The target is a bacterial protein containing a CMP/dCMP-type deaminase domain. The site is a mostly helical patch near its C-terminal end, together with a short stretch from earlier in the chain, and the binder is a nanobody of 126 residues.

Target sequence: MMPTLNQFSVMLPSWIEKQVDFDATYSSDSQKLQLAIDLSGWNVDNESGGPFGAAVFDDGSGQLIAVGVNRAVPELCSTAHAEIMAVSLAQKRLQLYRLDLARDRRFILASSAQPCSMCFGALLWSGISRLIYGADRDQVMRIGGFEEGPLPENWQAECEKRRILVEEPFLQKEACEVLKRYNLKNGIVY

Starting nanobody: DVQLVESGGGLVQAGGSLRLSCAASGFTFSDAPMYWGRQAPGKGREWVSGIYPEGDVTAYASSVKGRFTISRDNAKNTLYLQMNNLKPEDTALYYCVKAAYIGGIWTNANNPDNYWGQGTQVTVSS

A model of the two together, with the target as the first chain:
């Protein structure tokens, strides 16, 4: 058993620095969501965590602010979901504990999959203004066997009450391909 | 009663090719993910490749990627493994493997509840 700690850290895989161009601009929702899906696939192929990816963009300019991938098993940290990583890193980069505190800017979260209960909760306090996602909850459960936890019956309406617009899912085939590949490669389900 | 019958093994020279087949019965073949596994002499079982029911998604162990191709013919209830550029280290008993359906979810290749055939021997001489 490790001694008592007063801090912890979770790290993105080293391949992100070489694979992701943080100076790139993502003008369309499809480009933004495709990056999140690509991140999920790269995480599977590099065996650096679960089949989930996310990214935060400036919604107006398309500037990439931060990315995330699942790190729960490699970092021994069950809260290290892709959405949590992406939002947390965006907040640190911008030096804001809520992204909606940025003057005249709005931020979009792209996630390869519908957020679980934990990530949904984090989203409500994140300051994100819009969510786009690929694989829905049923697809994540049925294909990957992942537990997603309880959600309100109309979780989209709960987001909208807090000025978070949730778009209809798209690129679902592409997102689900990553989940299927993870399952075939004997991926760990957490 | 799931039945998986492998065929197509044999003795082949290094650099050669073989095509394995697996005849499946006792279940709805088109619903299930399928795998190939192998066991070399004195070693544990190793998954080789997997394929989703529609044939649209495949995965390979790094040791065989680019040399082996998994495919399925759902009309014939048959799983295939095309093995090209064979190496002595590919020598093994090759198994057809069917995923199990447990708790509404198909199992991955390592689940002990999966169904394994009797295997077909592949021997690659140098």
């Amino acid at each position: 058993m490790m001694p008592t700690l007063n801090q912890f850290s979770v790290m993105l895989p080293s391949w992100i620095e070489k694979q992701v161009d943080f100076d790139a601009t993502y003008s369309s929702d499809s480009q933004k969501l495709q990056l999140a899906i690509d991140l999920s696939g790269w995480n599977v192929d590099n065996e650096s965590g679960g089949p989930f990816g996310a990214a935060v963009f400036d919604d107006g300019s398309g500037q990439l602010i931060a990315v995330g991938v699942n790190r729960a098993v490699p970092e021994l940290c069950s809260t290290a979901h892709a959405e949590i990583m992406a939002v947390s890193l965006a907040q640190k980069r911008l030096q804001l504990y809520r992204l909606d505190l940025a003057r005249d800017r709005r931020f979009i979260l792209a996630s390869s999959a519908q957020p679980c209960s934990m990530c949904f909760g984090a989203l409500l306090w994140s300051g994100i203004s819009r969510l786009i996602y690929g694989a829905d909850r049923d697809q994540v459960m049925r294909i990957g066997g992942f537990e997603e936890g309880p959600l309100p019956e109309n979780w989209q309406a709960e987001c909208e009450k807090r000025r978070i617009l949730v778009e209809e899912p798209f690129l679902q085939k592409e997102a689900c391909e990553v989940l299927k590949r993870y399952n075939l490669k004997n991926g760990i389900v957490y | 009663d799931v039945q998986l019958v492998e065929s197509g093994g044999g003795l082949v020279q290094a650099g050669g090719s073989l095509r394995l087949s697996c005849a499946a019965s006792g279940f709805t073949f088109s619903d299930a993910p399928m795998y190939w596994g192998r066991q070399a002499p004195g070693k544990g079982r190793e998954w080789v490749s997997g394929i989703y029911p529609e044939g649209d998604v495949t995965a390979y162990a790094s040791s065989v990627k680019g040399r082996f191709t998994i495919s399925r013919d759902n009309a014939k209830n048959t799983l295939y493994l095309q093995m090209n550029n064979l190496k002595p280290e590919d020598t093994a008993l090759y198994y057809c493997v069917k995923a199990a359906y447990i708790g509404g979810i198909w199992t991955n290749a390592n689940n002990p509840d999966n169904y394994w055939g009797q295997g077909t021997q592949v021997t690659v001489s140098s």

Positions are numbered sequentially along each chain, without an antibody numbering scheme. All structures and effects here come from comparing computed models of the complex, and none has been measured.

At the start, the nanobody's Y35 in CDR1, W47 in the framework, and Y52, V57 and A59 in CDR2 lie against target residues K180, R181, L184, K185 and N186. In CDR3, N108 meets target N183, while the backbones of A109 and N110 hydrogen-bond to target N186. This design is the first parent sequence, and a variant replaces the parent only if it is predicted to bind better.

The first round changes Y to R at position 52 and E to D at position 54, both in CDR2, and the result is a large predicted loss. The model can no longer place the nanobody reliably. Y52 rests against target K180 and L184, whereas E54 has no consistent partner. Suspicion therefore falls on the arginine, which trades an aromatic ring for a positive charge beside a lysine, though the two mutations are not separated.

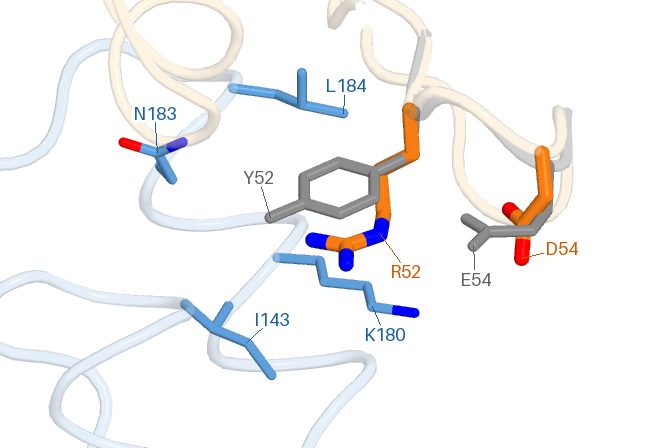
Y to R at 52 and E to D at 54, overlaid on the earlier pose near target K180 and L184, with old side chains gray, new ones orange and target residues blue. Each close-up shows one of several predicted models, with close polar atoms joined by dashes; a bond that most other predictions lack is treated as absent in the text.

Next comes Y to W at position 52 alone, which gives a better predicted binder. Tryptophan keeps the contacts with target K180 and L184 and extends to I143 and N183. Its larger ring system probably covers more of the nonpolar surface formed by the leucine, the isoleucine and the lysine's carbon chain. The binder's V57 also reaches target E177, while N108 loses its contact with N183. This variant becomes the parent sequence.

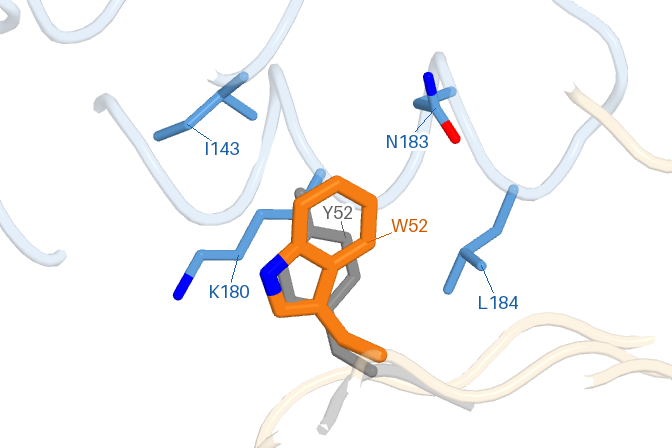
Y to W at 52, with target I143, K180, N183 and L184.

Changing Y to H at position 35 and A to N at position 109 is expected to help. H35 lies against target L184, as the tyrosine did. Where A109 offered a backbone hydrogen bond to target N186, N109 rests against that residue and hydrogen-bonds to the backbone of L184. Its neighbour N108 gains a hydrogen bond to target N186. Better polar pairing is a plausible explanation, but neither mutation can take sole credit. Both are carried forward.

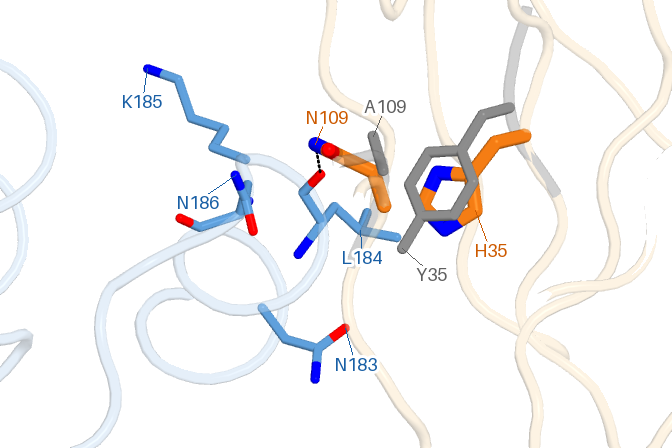
A to N at 109 and Y to H at 35, with target N183 through N186.

Two CDR3 mutations, I to V at position 105 and N to P at position 110, leave predicted binding about level. The shorter valine still meets target G145. Proline shifts the contact at 110 from target N186 to V189, and the binder's N108 loses its hydrogen bond to N186. These differences may be minor or may cancel, and the parent sequence stays.

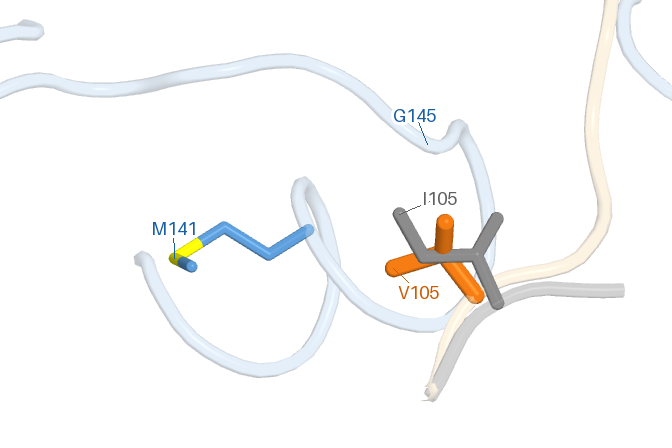
I to V at 105, with target M141 and G145.

With G to D at position 50 and N to R at position 110, the nanobody is a far poorer predicted binder. No dependable arrangement of the complex emerges. G50 in CDR2 only grazes target L184, so aspartate may force bulk and charge next to a hydrophobic side chain. Arginine at 110 replaces a contact with target N186 and could be repelled by nearby K185. Either might be responsible, and both are dropped.

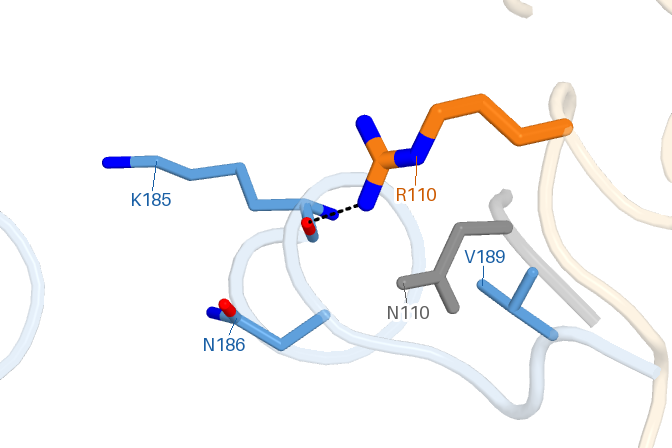
N to R at 110, with target K185, N186 and V189.

The single mutation W to N at position 52 is expected to hurt badly. The ring that spans target I143, K180, N183 and L184 gives way to a small polar amide, and the binding mode becomes uncertain. Since nothing else changes, this is direct evidence that the modelled interface depends on position 52, probably for its broad nonpolar surface.

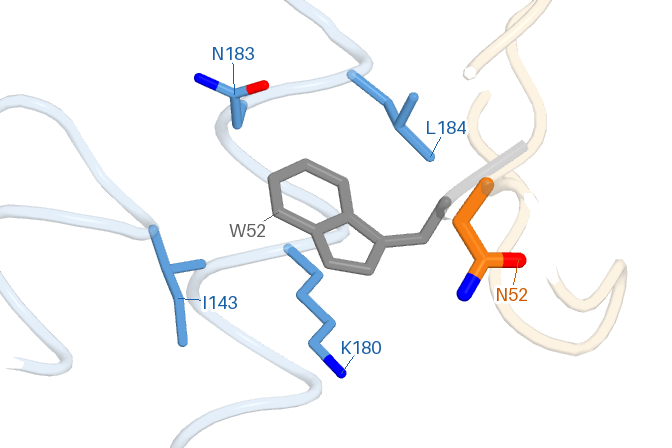
W to N at 52, with target I143, K180, N183 and L184.

Combining W to R at position 52 with N to G at position 108 brings a large predicted loss. The model finds no convincing docking. The variant gives up both the tryptophan's contacts and the hydrogen bond from N108 to target N186. Removing the tryptophan was very costly on its own in the previous round, so this result says little about glycine at 108.

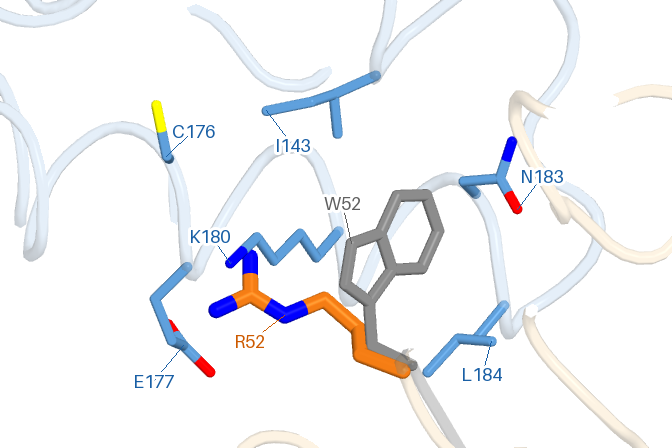
W to R at 52, overlaid on the earlier pose near target I143, K180, N183 and L184.

Shortening I to V at position 51 makes no real difference to the prediction. Both side chains are branched and hydrophobic, and both merely brush target L184. This CDR2 position seems to contribute little directly, and the parent sequence keeps its isoleucine.

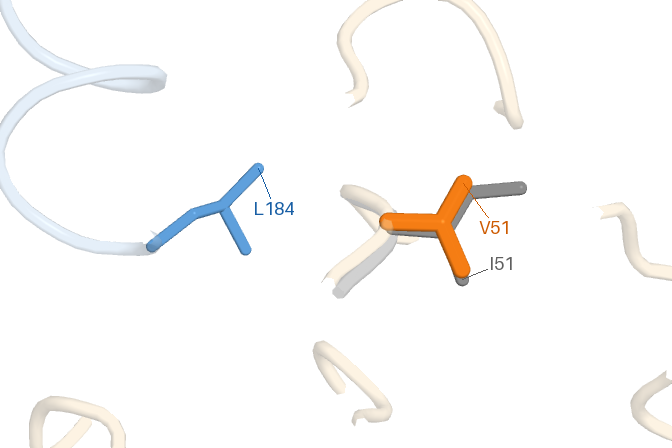
I to V at 51, with target L184.

The next round pairs P to V at position 33 with W to D at position 52 and yields a much poorer predicted binder. In CDR1, valine is as marginal to target L184 as proline was. Aspartate at 52 makes only glancing contact with target K180 and L184 and no longer reaches I143 or N183. A salt bridge that the parent sequence makes from its D56 to target K180 also disappears. The changes in contact point mainly to position 52.

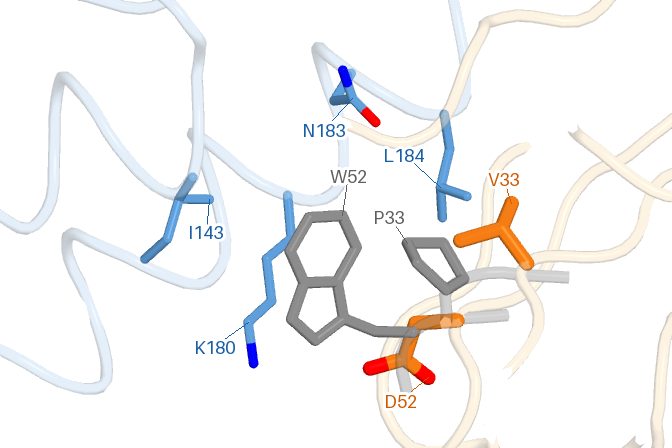
W to D at 52 and P to V at 33, with target I143, K180, N183 and L184.

W to D at position 52, this time with D to M at position 56, is expected to hurt severely. D52 forms a salt bridge with target K180, replacing the one from D56, while M56 finds no stable partner. The tryptophan's packing is gone, as is a hydrogen bond from the backbone of the binder's W106 to target N183. Relocating the charge pair apparently cannot make up for those losses.

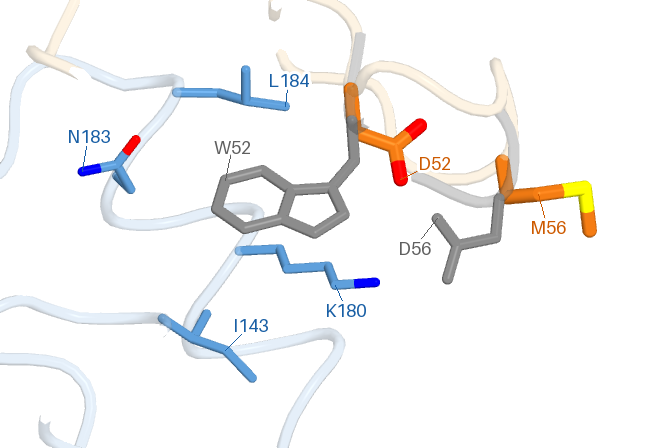
W to D at 52 and D to M at 56, with target I143, K180, N183 and L184.

A large predicted loss follows I to P at position 51 together with N to E at position 110. The nanobody's placement becomes unreliable. Although I51 hardly meets the target, proline removes a backbone hydrogen-bond donor and could distort the strand leading into position 52. Glutamate, meanwhile, adds charge where N110 lay against target N186. The round cannot distinguish these effects.

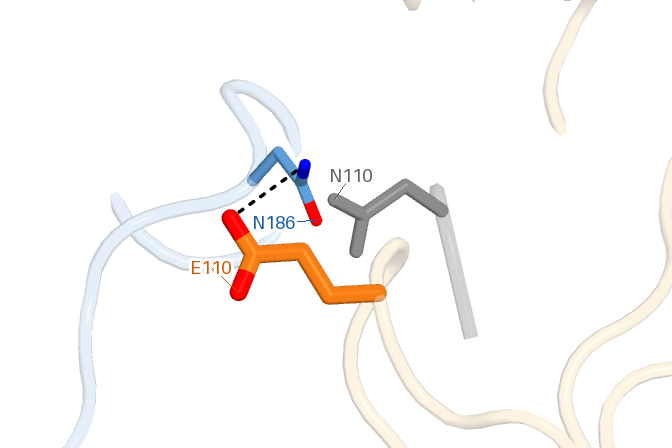
N to E at 110, with target N186.

Mutating W to Q at position 52 and N to T at position 109 gives a poorer predicted binder. Glutamine retains contact with target K180 and L184 and hydrogen-bonds to the K180 backbone, but misses I143 and N183. Threonine only skims target L184, without the asparagine's hydrogen bond, and the bonds from the binder's W106 and N108 vanish too. The loss is milder than with other replacements for tryptophan, perhaps because glutamine is uncharged and long enough to preserve some packing.

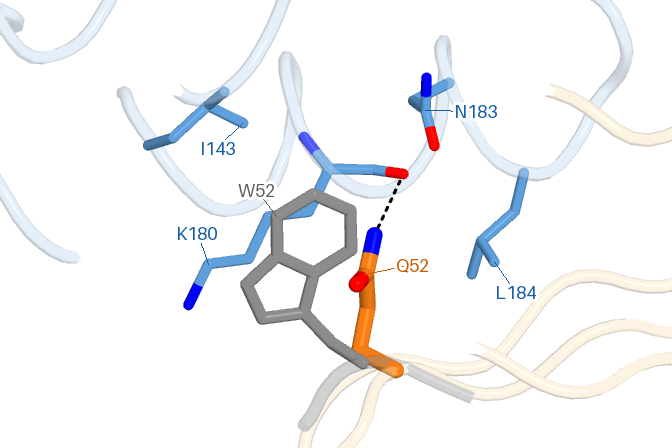
W to Q at 52, with target I143, K180, N183 and L184.

W to R at position 52 with N to D at position 110 is a heavy predicted loss. The model does not settle on a trustworthy complex. Aspartate alters a contact with target N186, but its effect is obscured by the loss of the tryptophan and the arrival of a positive charge near target K180.

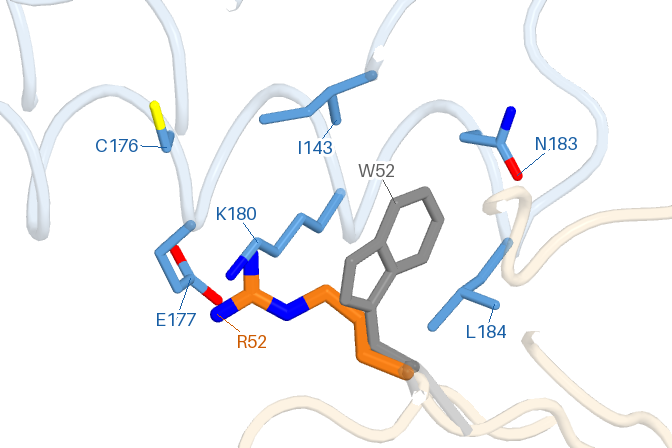
W to R at 52, overlaid on the earlier pose near target I143, E177, K180 and L184.

Bringing together I to V at position 105 and N to G at position 108 produces a predicted gain. Valine maintains the contact with target G145. Glycine gives up the hydrogen bond to target N186 and only lightly meets N183 and N186, so the contacts do not explain the improvement. Glycine may let CDR3 adopt a more comfortable shape, but neither mutation has been tried alone. Both enter the parent sequence.

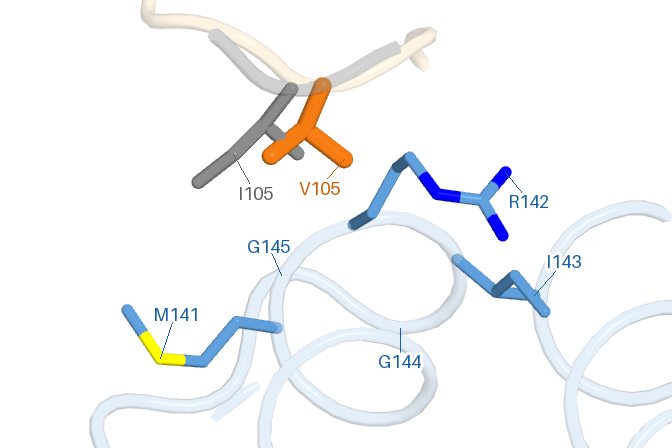
I to V at 105, with target M141 through G145.

On this parent, W to R at position 52 and V to L at position 57 make a far poorer predicted binder. There is no credible docked structure. V57 normally lies against target E177, K180 and R181, and leucine may fit there differently. Still, every variant with arginine at 52 has behaved this way, whatever accompanies it, which makes that mutation the likelier cause.

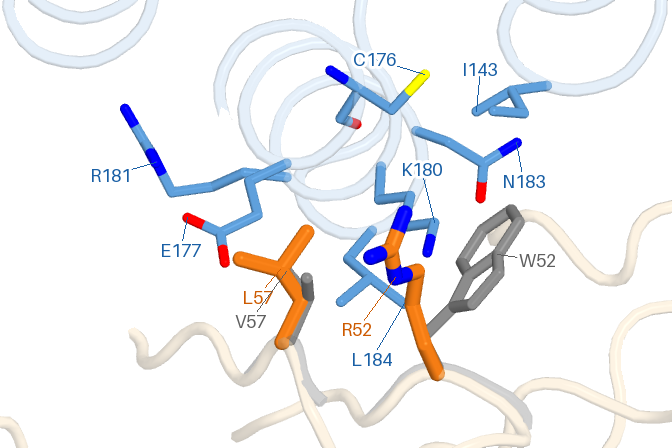
W to R at 52 and V to L at 57, overlaid on the earlier pose near target E177, K180, R181 and L184.

Changing V to I at position 57 and G to P at position 108 is expected to hurt. Isoleucine meets the same target residues as valine, E177, K180 and R181, and proline makes fuller contact with target N186 than glycine did. No lost contact accounts for the result. Proline may restrict the CDR3 backbone, or isoleucine may crowd the helix, and the parent sequence is retained.

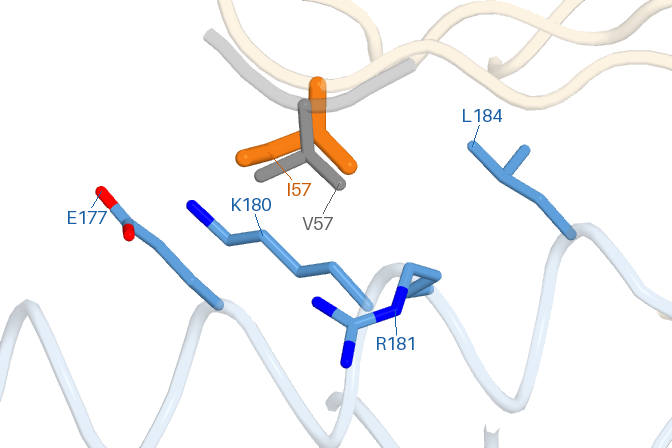
V to I at 57, with target E177, K180, R181 and L184.

With V to A at position 105 and T to Q at position 107, predicted binding is essentially unchanged. Alanine exchanges firm contact with target G145 for light contact with M141, R142 and G145, while position 107 remains at the fringe of target N183. The binder's W106 gains a backbone-to-backbone hydrogen bond with target R142, which may offset the looser packing. Neither mutation is adopted.

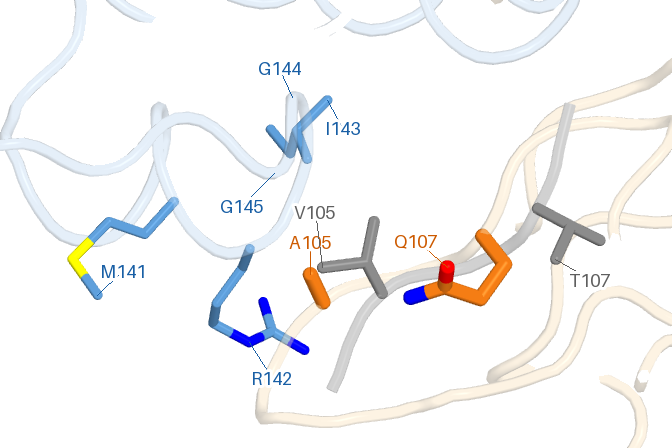
V to A at 105 and T to Q at 107, with target M141 through G145.

I to V at position 51 combined with A to K at position 59 leads to a large predicted loss. The model cannot dock the variant with any certainty. Valine at 51 was neutral by itself on an earlier parent, which implicates the lysine. A59 sits against target L184 and K185, where a long, positive side chain would probably meet both crowding and repulsion.

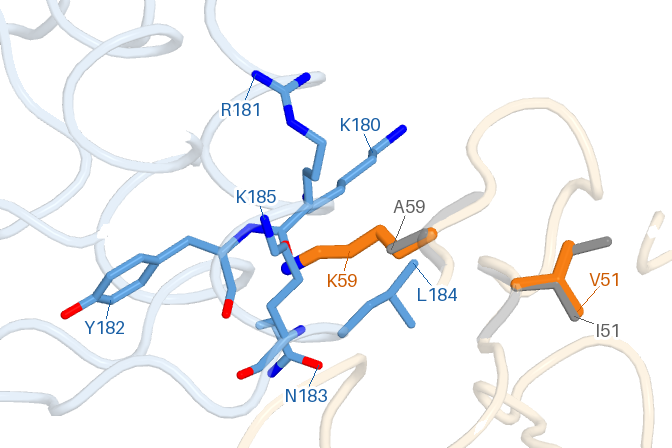
A to K at 59 and I to V at 51, overlaid on the earlier pose near target L184 and K185.

The best design carries five mutations: Y to H at position 35, Y to W at 52, I to V at 105, N to G at 108 and A to N at 109. It is a far better predicted binder than the starting nanobody, and its interface is modelled with confidence.

Final nanobody: DVQLVESGGGLVQAGGSLRLSCAASGFTFSDAPMHWGRQAPGKGREWVSGIWPEGDVTAYASSVKGRFTISRDNAKNTLYLQMNNLKPEDTALYYCVKAAYIGGVWTGNNNPDNYWGQGTQVTVSS

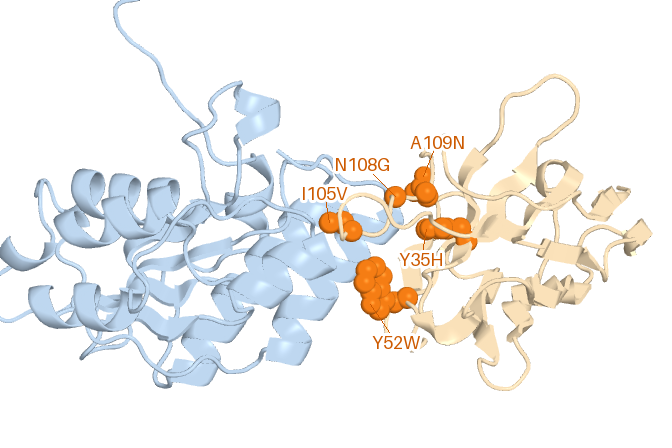
The whole final complex, with the target pale blue, the nanobody pale orange and the side chains that differ from the start as orange spheres.

Above all, the predictions favor a large aromatic side chain at binder position 52, with tryptophan covering target I143, K180, N183 and L184. Around it, the best design places H35 against target L184, a compact A59 against L184 and K185, and W47 against K185. V57 lies along target E177, K180 and R181, and D56 supplies a negative partner for K180. The support for these surrounding residues is less direct, since none was changed alone.

In CDR3, the favored combination is asparagine at 109, hydrogen-bonded to the backbone of target L184, with glycine at 108 and valine at 105 beside target G145. The backbone of W106 adds a hydrogen bond to target N183. Position 105 appears to tolerate hydrophobic side chains of several sizes.

The clearest thing to avoid is a polar or charged replacement at 52, even one that makes a new hydrogen bond or salt bridge. Lysine at 59 also looks unfavorable. Aspartate at 50, proline at 51 or 108, and charged residues at 110 deserve caution, though each appears only alongside another mutation that could explain the predicted loss.